Designing a minibinder for an Lrp/AsnC family regulator

The target is an Lrp/AsnC family transcriptional regulator from a Candidatus Bathyarchaeota archaeon, possibly just one domain of it. Its site combines a beta strand with a neighbouring helical surface that carries both hydrophobic and positively charged side chains.

Target sequence: MAGEIAAIINIFVETEWMEKVTEAVASLPEIVDVYEVTGEFDLVAVARANDISEFRRLIKDKVMKIKGIKSTVTSIILYTHKKDGKLIIE

Starting binder, 90 residues: HVVRVRTDDVAEGRRRLVELAEGGARRVEVAARVEEEEHEALDRFLAAGVRLAREHRLAIEIEHPPDPDAPFDEETREGALIVTIRLRPQ

Predicted complex (target, then binder):
Amino acid sequence: MAGEIAAIINIFVETEWMEKVTEAVASLPEIVDVYEVTGEFDLVAVARANDISEFRRLIKDKVMKIKGIKSTVTSIILYTHKKDGKLIIE
Amino acid sequence: HVVRVRTDDVAEGRRRLVELAEGGARRVEVAARVEEEEHEALDRFLAAGVRLAREHRLAIEIEHPPDPDAPFDEETREGALIVTIRLRPQ
């Protein structure tokens, strides 16, 4: 799994664009989950890329090209401690 | 507290990010203007950020500006993108 990137993409969406943006983000093969959330952001997407180049293309050439997205803040997942209710480490 | 660097040269941004994190800075923010064609340099910048976060146990966020038509400033050109890597204690 060396080189693989997992990330949480926080997305600000133009108000009247939620349906279109959600649909576009959810259609991307690198996106494994999409949540509509309350708070500072509008959508949270979980992404997986096989390497840094695929991650760069996902953000720069796909996500940021979706009309209706105001901005993104992406957190890189350094470790997954629990997934789908199950502990990953030991 | 926060060491902030802004540059119109993403390779310089990468070098500054590495220098600061290896020098012990705990809160670093490097914003680099990236031309549309600078794929490899951007990849190296992102890869350095991820490596440093893992190696130094720092949280990493990657920010992209809102709307490609964002208000002008002296570091922004038409077709260019600002990519900000933020490192902070976990």

All structures and binding outcomes here come from computation, and none has been measured. Each variant is compared with the template, meaning the best design so far, and every replacement is in the binder.

1. Binder Ala53, in the second helix, rests against target Leu78. Is the p.Ala53Glu variant a stronger binder? No, it is predicted to be far weaker. No reliable bound arrangement emerges, so its contacts are unknown. A long, charged side chain probably fits poorly where a methyl group meets a leucine.

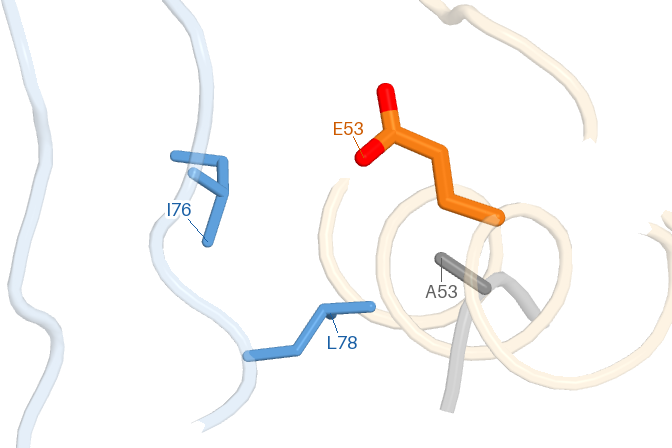
p.Ala53Glu beside target Ile76 and Leu78, with the old side chain gray, the new one orange and target residues blue. Each close-up shows one of several predicted models, with close polar atoms joined by dashes; the discussion ignores those that don't recur across predictions.

2. Assume p.Glu61Gly is introduced in the binder's third strand, where the glutamate lies against target Val73. Is binding predicted to drop? Yes, sharply, and the binder can no longer be placed with confidence. Glycine removes the side chain and frees the backbone, which may unsettle the strand that pairs with the target.

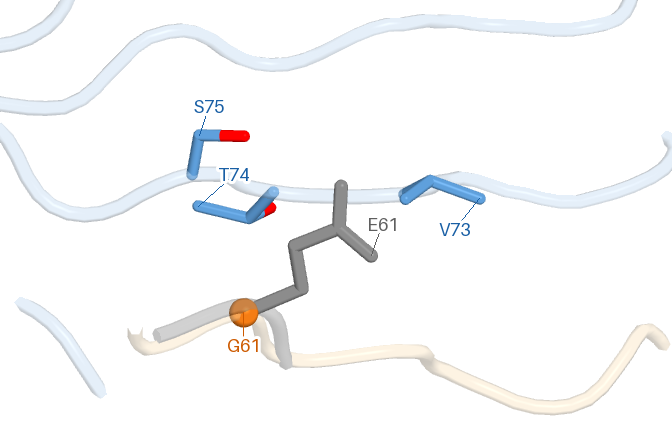
p.Glu61Gly with target Val73, Thr74 and Ser75.

3. Binder Asp43 touches target Ile52, hydrogen-bonds to Ser53 and forms a salt bridge with Arg56, while binder Gln90 grazes target Leu78. Imagine a version differing only by p.Asp43His + p.Gln90Tyr. How would its affinity compare? Predicted affinity is far lower, with no dependable docking. Losing the aspartate's polar bonds is a plausible cause, though this pair cannot separate the replacements.

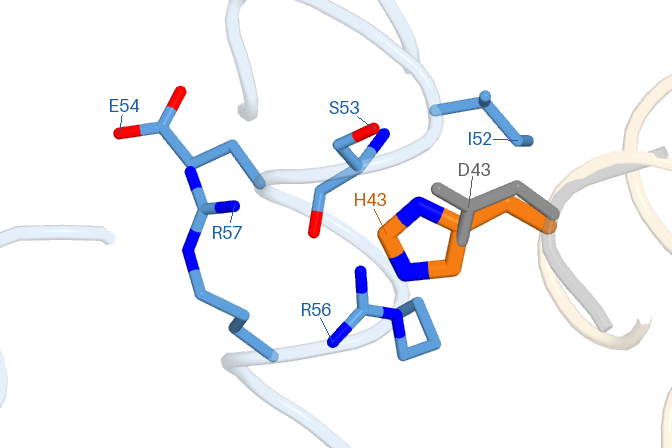
p.Asp43His, laid onto the template's pose, with target Ile52, Ser53 and Arg56.

4. Does p.Asp43Met alone, replacing that same partner of target Ser53 and Arg56, tend to improve or spoil binding? It is predicted to spoil it badly, again leaving the complex uncertain. Here position 43 is isolated, and the likely lesson is that a hydrophobic side chain cannot stand in for a carboxylate that pairs with serine and arginine.

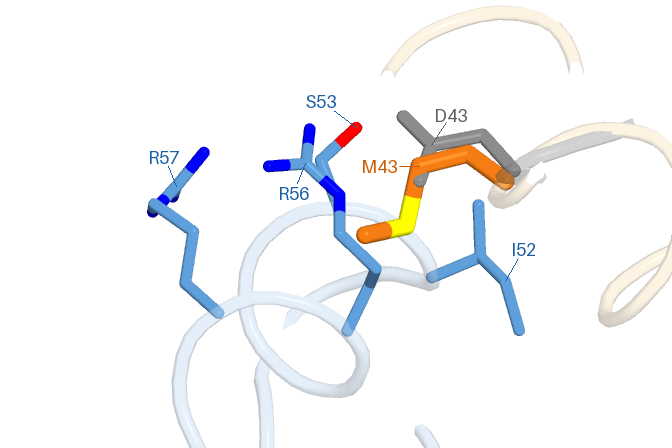
p.Asp43Met, laid onto the template's pose, with target Ile52, Ser53 and Arg56.

5. Binder Leu81, in the fourth strand, leans on target Lys60. Is p.Leu81Asn likely to gain or lose affinity? Likely neither; predicted affinity holds. The asparagine makes no lasting target contact, while binder Asp43 gains packing against target Arg56. The leucine's contact seems dispensable, but without a gain the template stays.

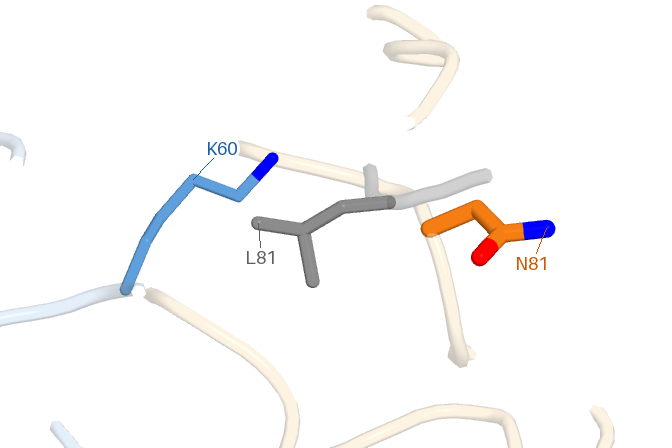
p.Leu81Asn with target Lys60.

6. Binder His64, in the third strand, touches target Ile59 and Met64 and shares a backbone hydrogen bond with Thr72. Is p.His64Phe a stronger binder? Yes, it is predicted to be stronger, and it becomes the template. Phe64 retains only the Ile59 contact. Elsewhere, binder Glu36 and Glu75 gain salt bridges to target Lys65 and Lys67 respectively, though Glu36 also nears the like-charged target Asp61. The less polar ring may suit this hydrophobic patch, or the new bridges may contribute.

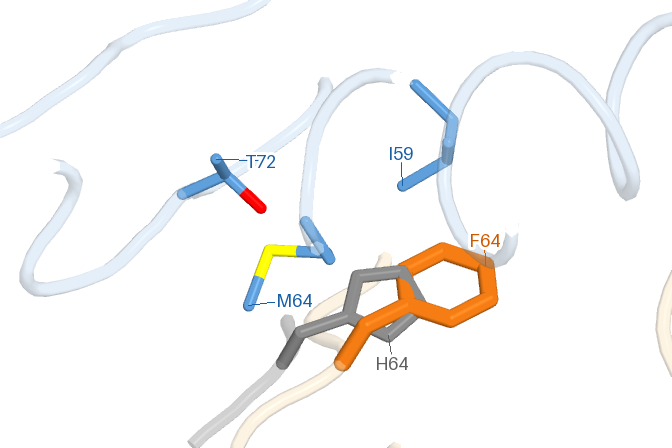
p.His64Phe with target Ile59, Met64 and Thr72.

7. Assume p.Glu61Phe replaces the glutamate lying against target Val73. Is binding predicted to drop? Yes, it is. The ring still meets Val73, but binder Glu36 loses its bridge to target Lys65, and binder Arg77 loses contacts with target Lys65 and Ile66. The bulk may shift the binder enough to disturb its loops.

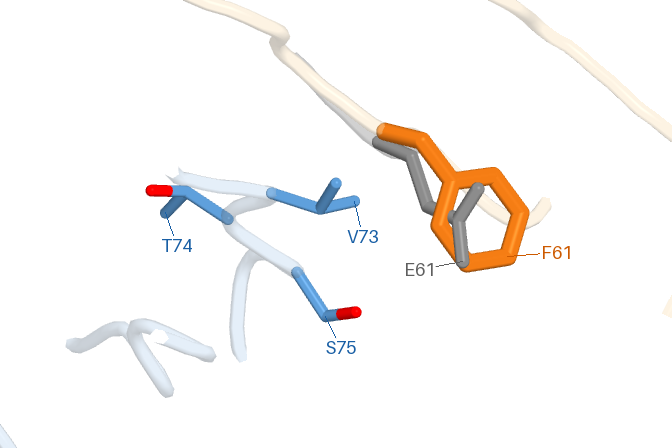
p.Glu61Phe with target Val73, Thr74 and Ser75.

8. Binder Leu46, in the second helix, sits against target Ile52, Phe55 and Arg56, and binder Glu63 against target Val73. How would affinity compare with p.Leu46Val + p.Glu63Met? It is computed to be lower. Met63 keeps Val73, but Val46 misses Arg56, and binder Arg54 loses its hydrogen bond to the backbone of target Glu4. Valine's poor fit in helices could matter, although neither replacement can be blamed alone.

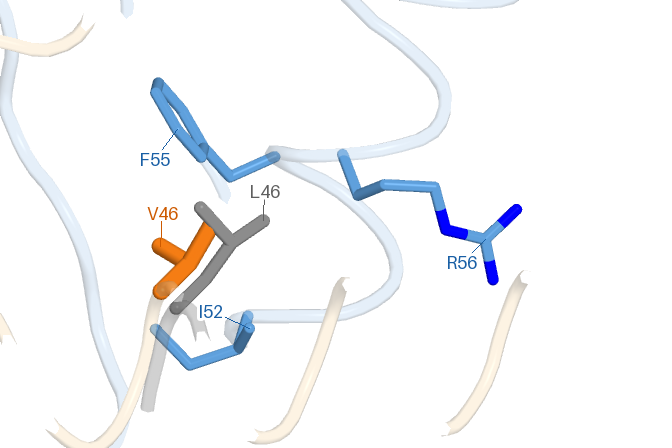
p.Leu46Val with target Ile52, Phe55 and Arg56.

9. Binder His39, also in the second helix, lies against target Arg56. Does p.His39Glu tend to improve or spoil binding? In the prediction it seems to do neither. Glu39 forms salt bridges with target Arg56 and Lys60 but approaches Asp61, and binder Glu36 loses its backbone hydrogen bond to Lys60. Repulsion and the lost bond may cancel the new attraction.

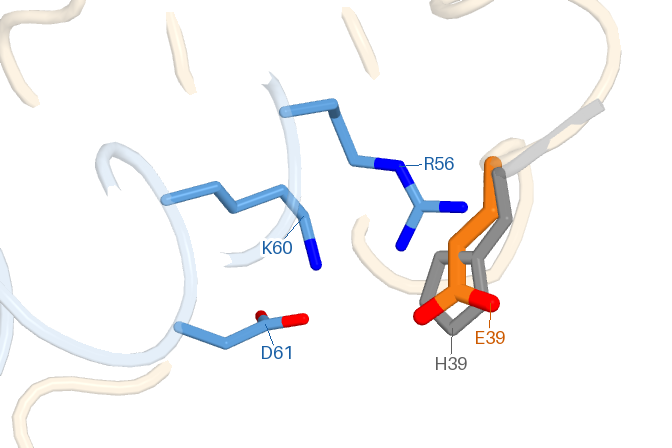
p.His39Glu with target Arg56, Lys60 and Asp61.

10. Take the same histidine beside target Arg56. Is p.His39Asn likely to gain or lose affinity? It is predicted to gain, and it becomes the template. Asn39 keeps the packing and hydrogen-bonds to target Arg56 and Lys60, although binder Asp43 slips off target Ile52. A neutral amide plausibly engages these basic residues without repelling target Asp61.

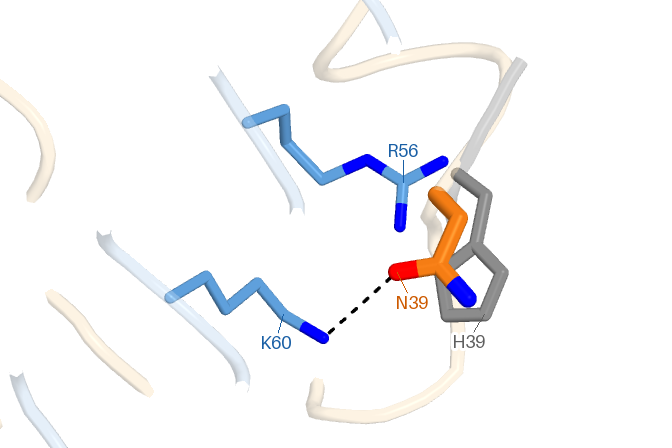
p.His39Asn with target Arg56 and Lys60.

11. Binder Ile60, in the third strand, meets target Ile76 through both packing and a backbone hydrogen bond. Is p.Ile60Tyr a stronger binder? No, it is modelled as weaker. Tyr60 keeps these contacts, but binder Leu46 leaves target Phe55 and binder Glu61 leaves target Val73. The larger ring may pry the neighbouring surfaces apart.

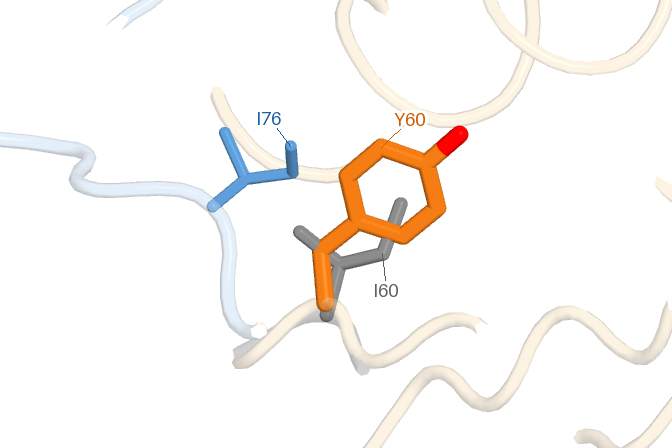
p.Ile60Tyr with target Ile76.

12. Assume p.Asn39Gln lengthens the amide that bonds to target Arg56 and Lys60. Is binding predicted to drop? Yes, steeply. Gln39 holds Arg56 but loses Lys60, and binder Val50 and Arg54 lose contacts with target Ile5 and Ala2 respectively. Binder Asp43 regains target Ile52, and binder Phe64 bonds to the backbone of target Thr72. The extra length probably misplaces the amide, though that hardly explains so large a fall.

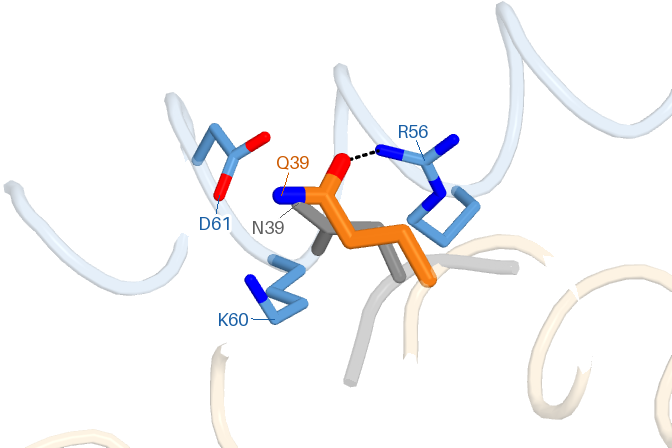
p.Asn39Gln with target Arg56, Lys60 and Asp61.

13. Binder Glu36, in a loop, forms salt bridges with target Lys60 and Lys65, lies near Asp61 and bonds to Lys60 through its backbone. Imagine only p.Glu36Pro is changed. How would affinity compare? Predicted affinity is roughly unchanged, so the template stays. Proline keeps just the backbone bond, perhaps giving up attraction and repulsion in similar measure.

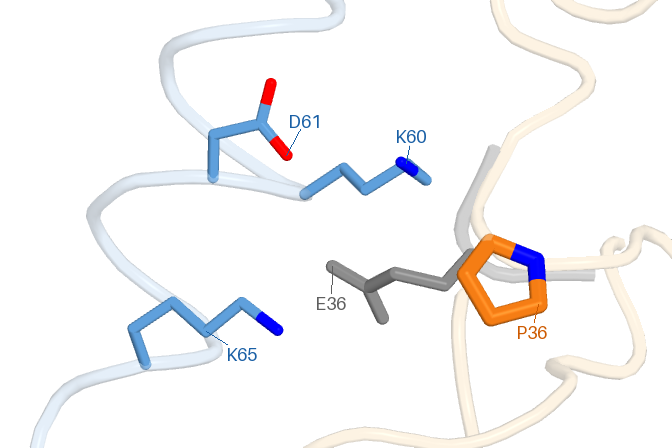
p.Glu36Pro with target Lys60, Asp61 and Lys65.

14. Binder Glu36 thus still faces those lysines, while binder Pro65, in the third strand, brushes target Ser71. Does p.Glu36Pro + p.Pro65Arg tend to improve or spoil binding? It is predicted to improve it, and both replacements enter the template. Pro36 keeps its backbone bond, and Arg65 only skims target Met64, Lys70 and Ser71. Binder Phe64 gains packing on target Lys60 and a backbone bond to Thr72, while contacts with target Ile5 and Ala2 disappear. Since p.Glu36Pro alone is neutral, the gain seems to need p.Pro65Arg, perhaps because the strand pairs better without proline.

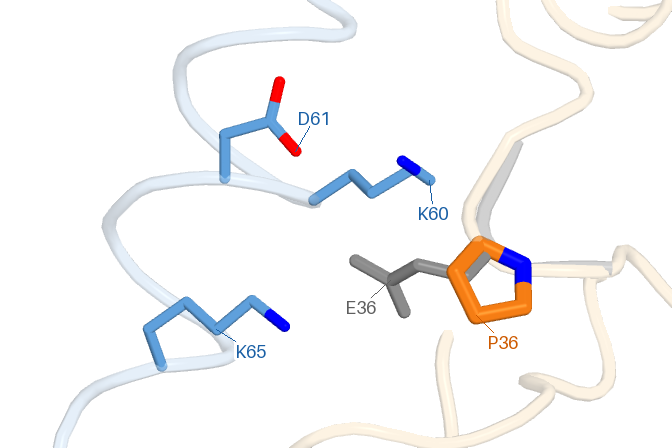
p.Glu36Pro in the paired variant, with target Lys60, Asp61 and Lys65.

15. Binder Leu46 touches target Ile52, Phe55 and Arg56. Is p.Leu46Asn likely to gain or lose affinity? Likely neither; affinity is expected to hold. Asn46 reaches only Ile52. Binder Val50 gains target Ile76, while binder Leu42 and Gln90 lose target Lys60 and Leu78 respectively. Leucine's full packing appears unnecessary here, possibly because the helix resettles.

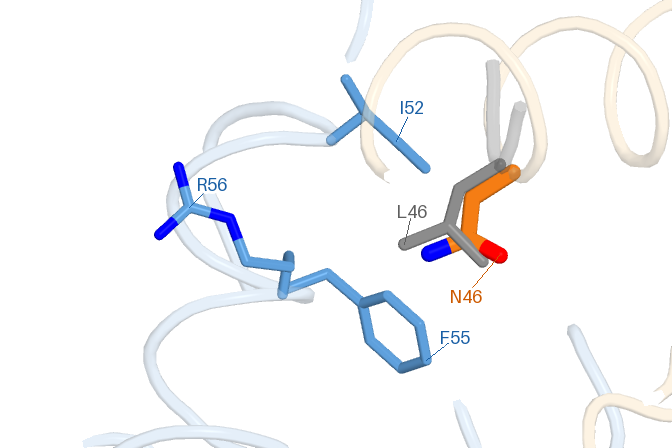
p.Leu46Asn with target Ile52, Phe55 and Arg56.

16. Binder Phe64 now contacts target Ile59, Lys60, Met64 and Thr72, and binder Pro66 also touches Met64. Is p.Phe64His + p.Pro66Phe a stronger binder? No, it is predicted to bind about as well. His64 keeps all but Lys60, which binder Leu42 also loses, and Phe66 still meets Met64. Either histidine suffices in this template or the replacements offset each other.

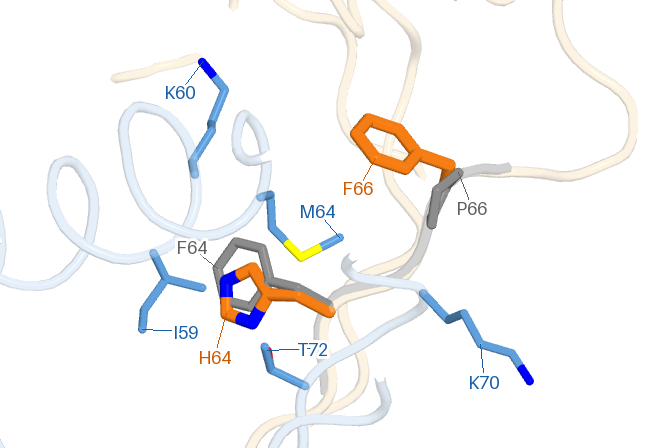
p.Phe64His + p.Pro66Phe with target Ile59, Lys60, Met64, Lys70 and Thr72.

17. Assume p.Glu74Lys reverses the charge of a binder loop residue that scarcely reaches target Lys67. Is binding predicted to drop? No, it is predicted to stay level. The new lysine's contact is equally marginal, so its charge probably matters little.

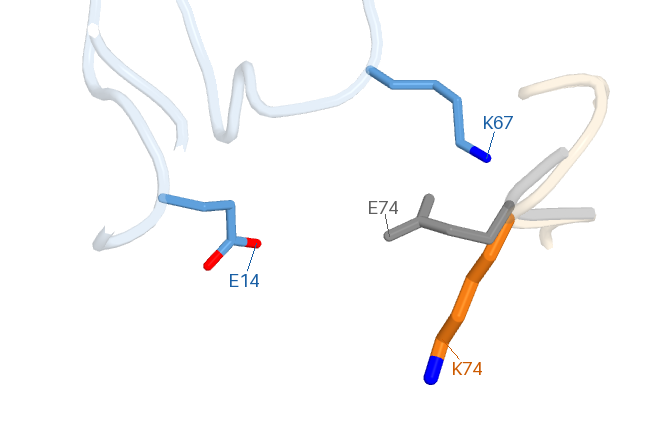
p.Glu74Lys with target Glu14 and Lys67.

18. Imagine p.Leu46Tyr, replacing the leucine against target Ile52, Phe55 and Arg56. How would affinity compare? It is computed to be lower than the template's. Tyr46 keeps Ile52 and Phe55, but binder Arg54, Ile62 and Gln90 lose contacts with target Glu4, Phe55 and Leu78 respectively. Because the tolerated asparagine also misses Arg56, crowding by the ring is the likelier cause.

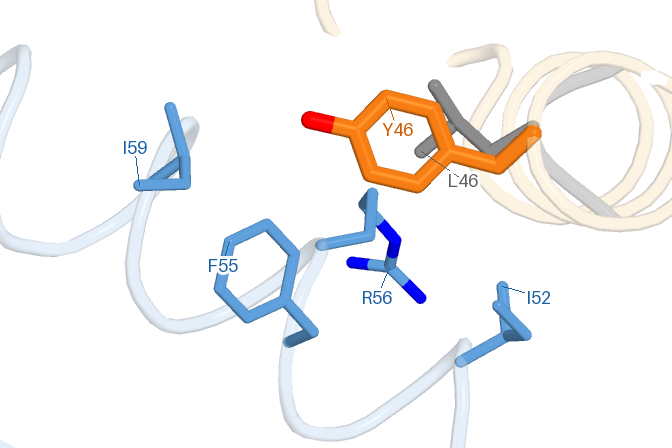
p.Leu46Tyr with target Ile52, Phe55, Arg56 and Ile59.

19. Binder Arg27, in the second strand, has no stable target contact, whereas binder Phe64 meets target Ile59, Lys60, Met64 and Thr72. Does p.Arg27Asn + p.Phe64His tend to improve or spoil binding? It is predicted to do neither. Asn27 remains unengaged, His64 loses only Lys60, and binder Gln90 leaves target Leu78. This again suggests that either ring can serve at position 64 in this template.

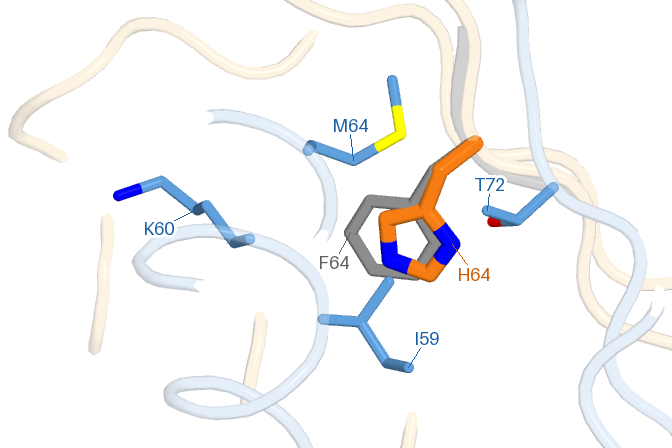
p.Phe64His with target Ile59, Lys60, Met64 and Thr72.

The best design is variant 14, carrying p.Glu36Pro + p.His39Asn + p.His64Phe + p.Pro65Arg. It is predicted to bind far better than the starting design, with a confidently modelled interface.

Final sequence: HVVRVRTDDVAEGRRRLVELAEGGARRVEVAARVEPEENEALDRFLAAGVRLAREHRLAIEIEFRPDPDAPFDEETREGALIVTIRLRPQ

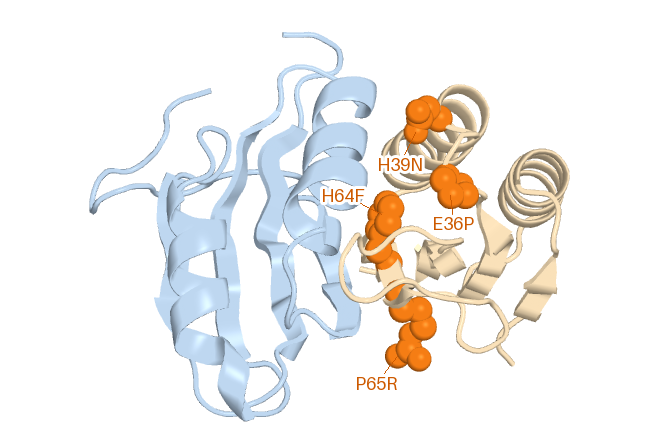
The whole final complex, with the target pale blue, the binder pale orange and side chains that differ from the start as orange spheres.

What, then, does this target want from a binder? The predictions favor a strand paired with target Thr72 and Thr74, with binder Ile60 and Ile62 covering target Ile76 and glutamate retained at binder position 61. Binder position 64 suits a ring against target Ile59 and Met64: phenylalanine helps when introduced, although histidine does about as well in later combinations. Arginine is favored over proline at 65, at least alongside binder Pro36.

Along the binder's helix, the predictions favor short polar partners for the target's basic surface: Asp43 for target Ser53 and Arg56, and Asn39 for target Arg56 and Lys60. Binder position 46 accepts leucine or asparagine and 53 suits alanine, while 74 and 81 tolerate the replacements tried. The changes to avoid in the binder are glutamate at 53, glycine or phenylalanine at 61, tyrosine at 46 or 60, glutamine at 39, and loss of the carboxylate at 43.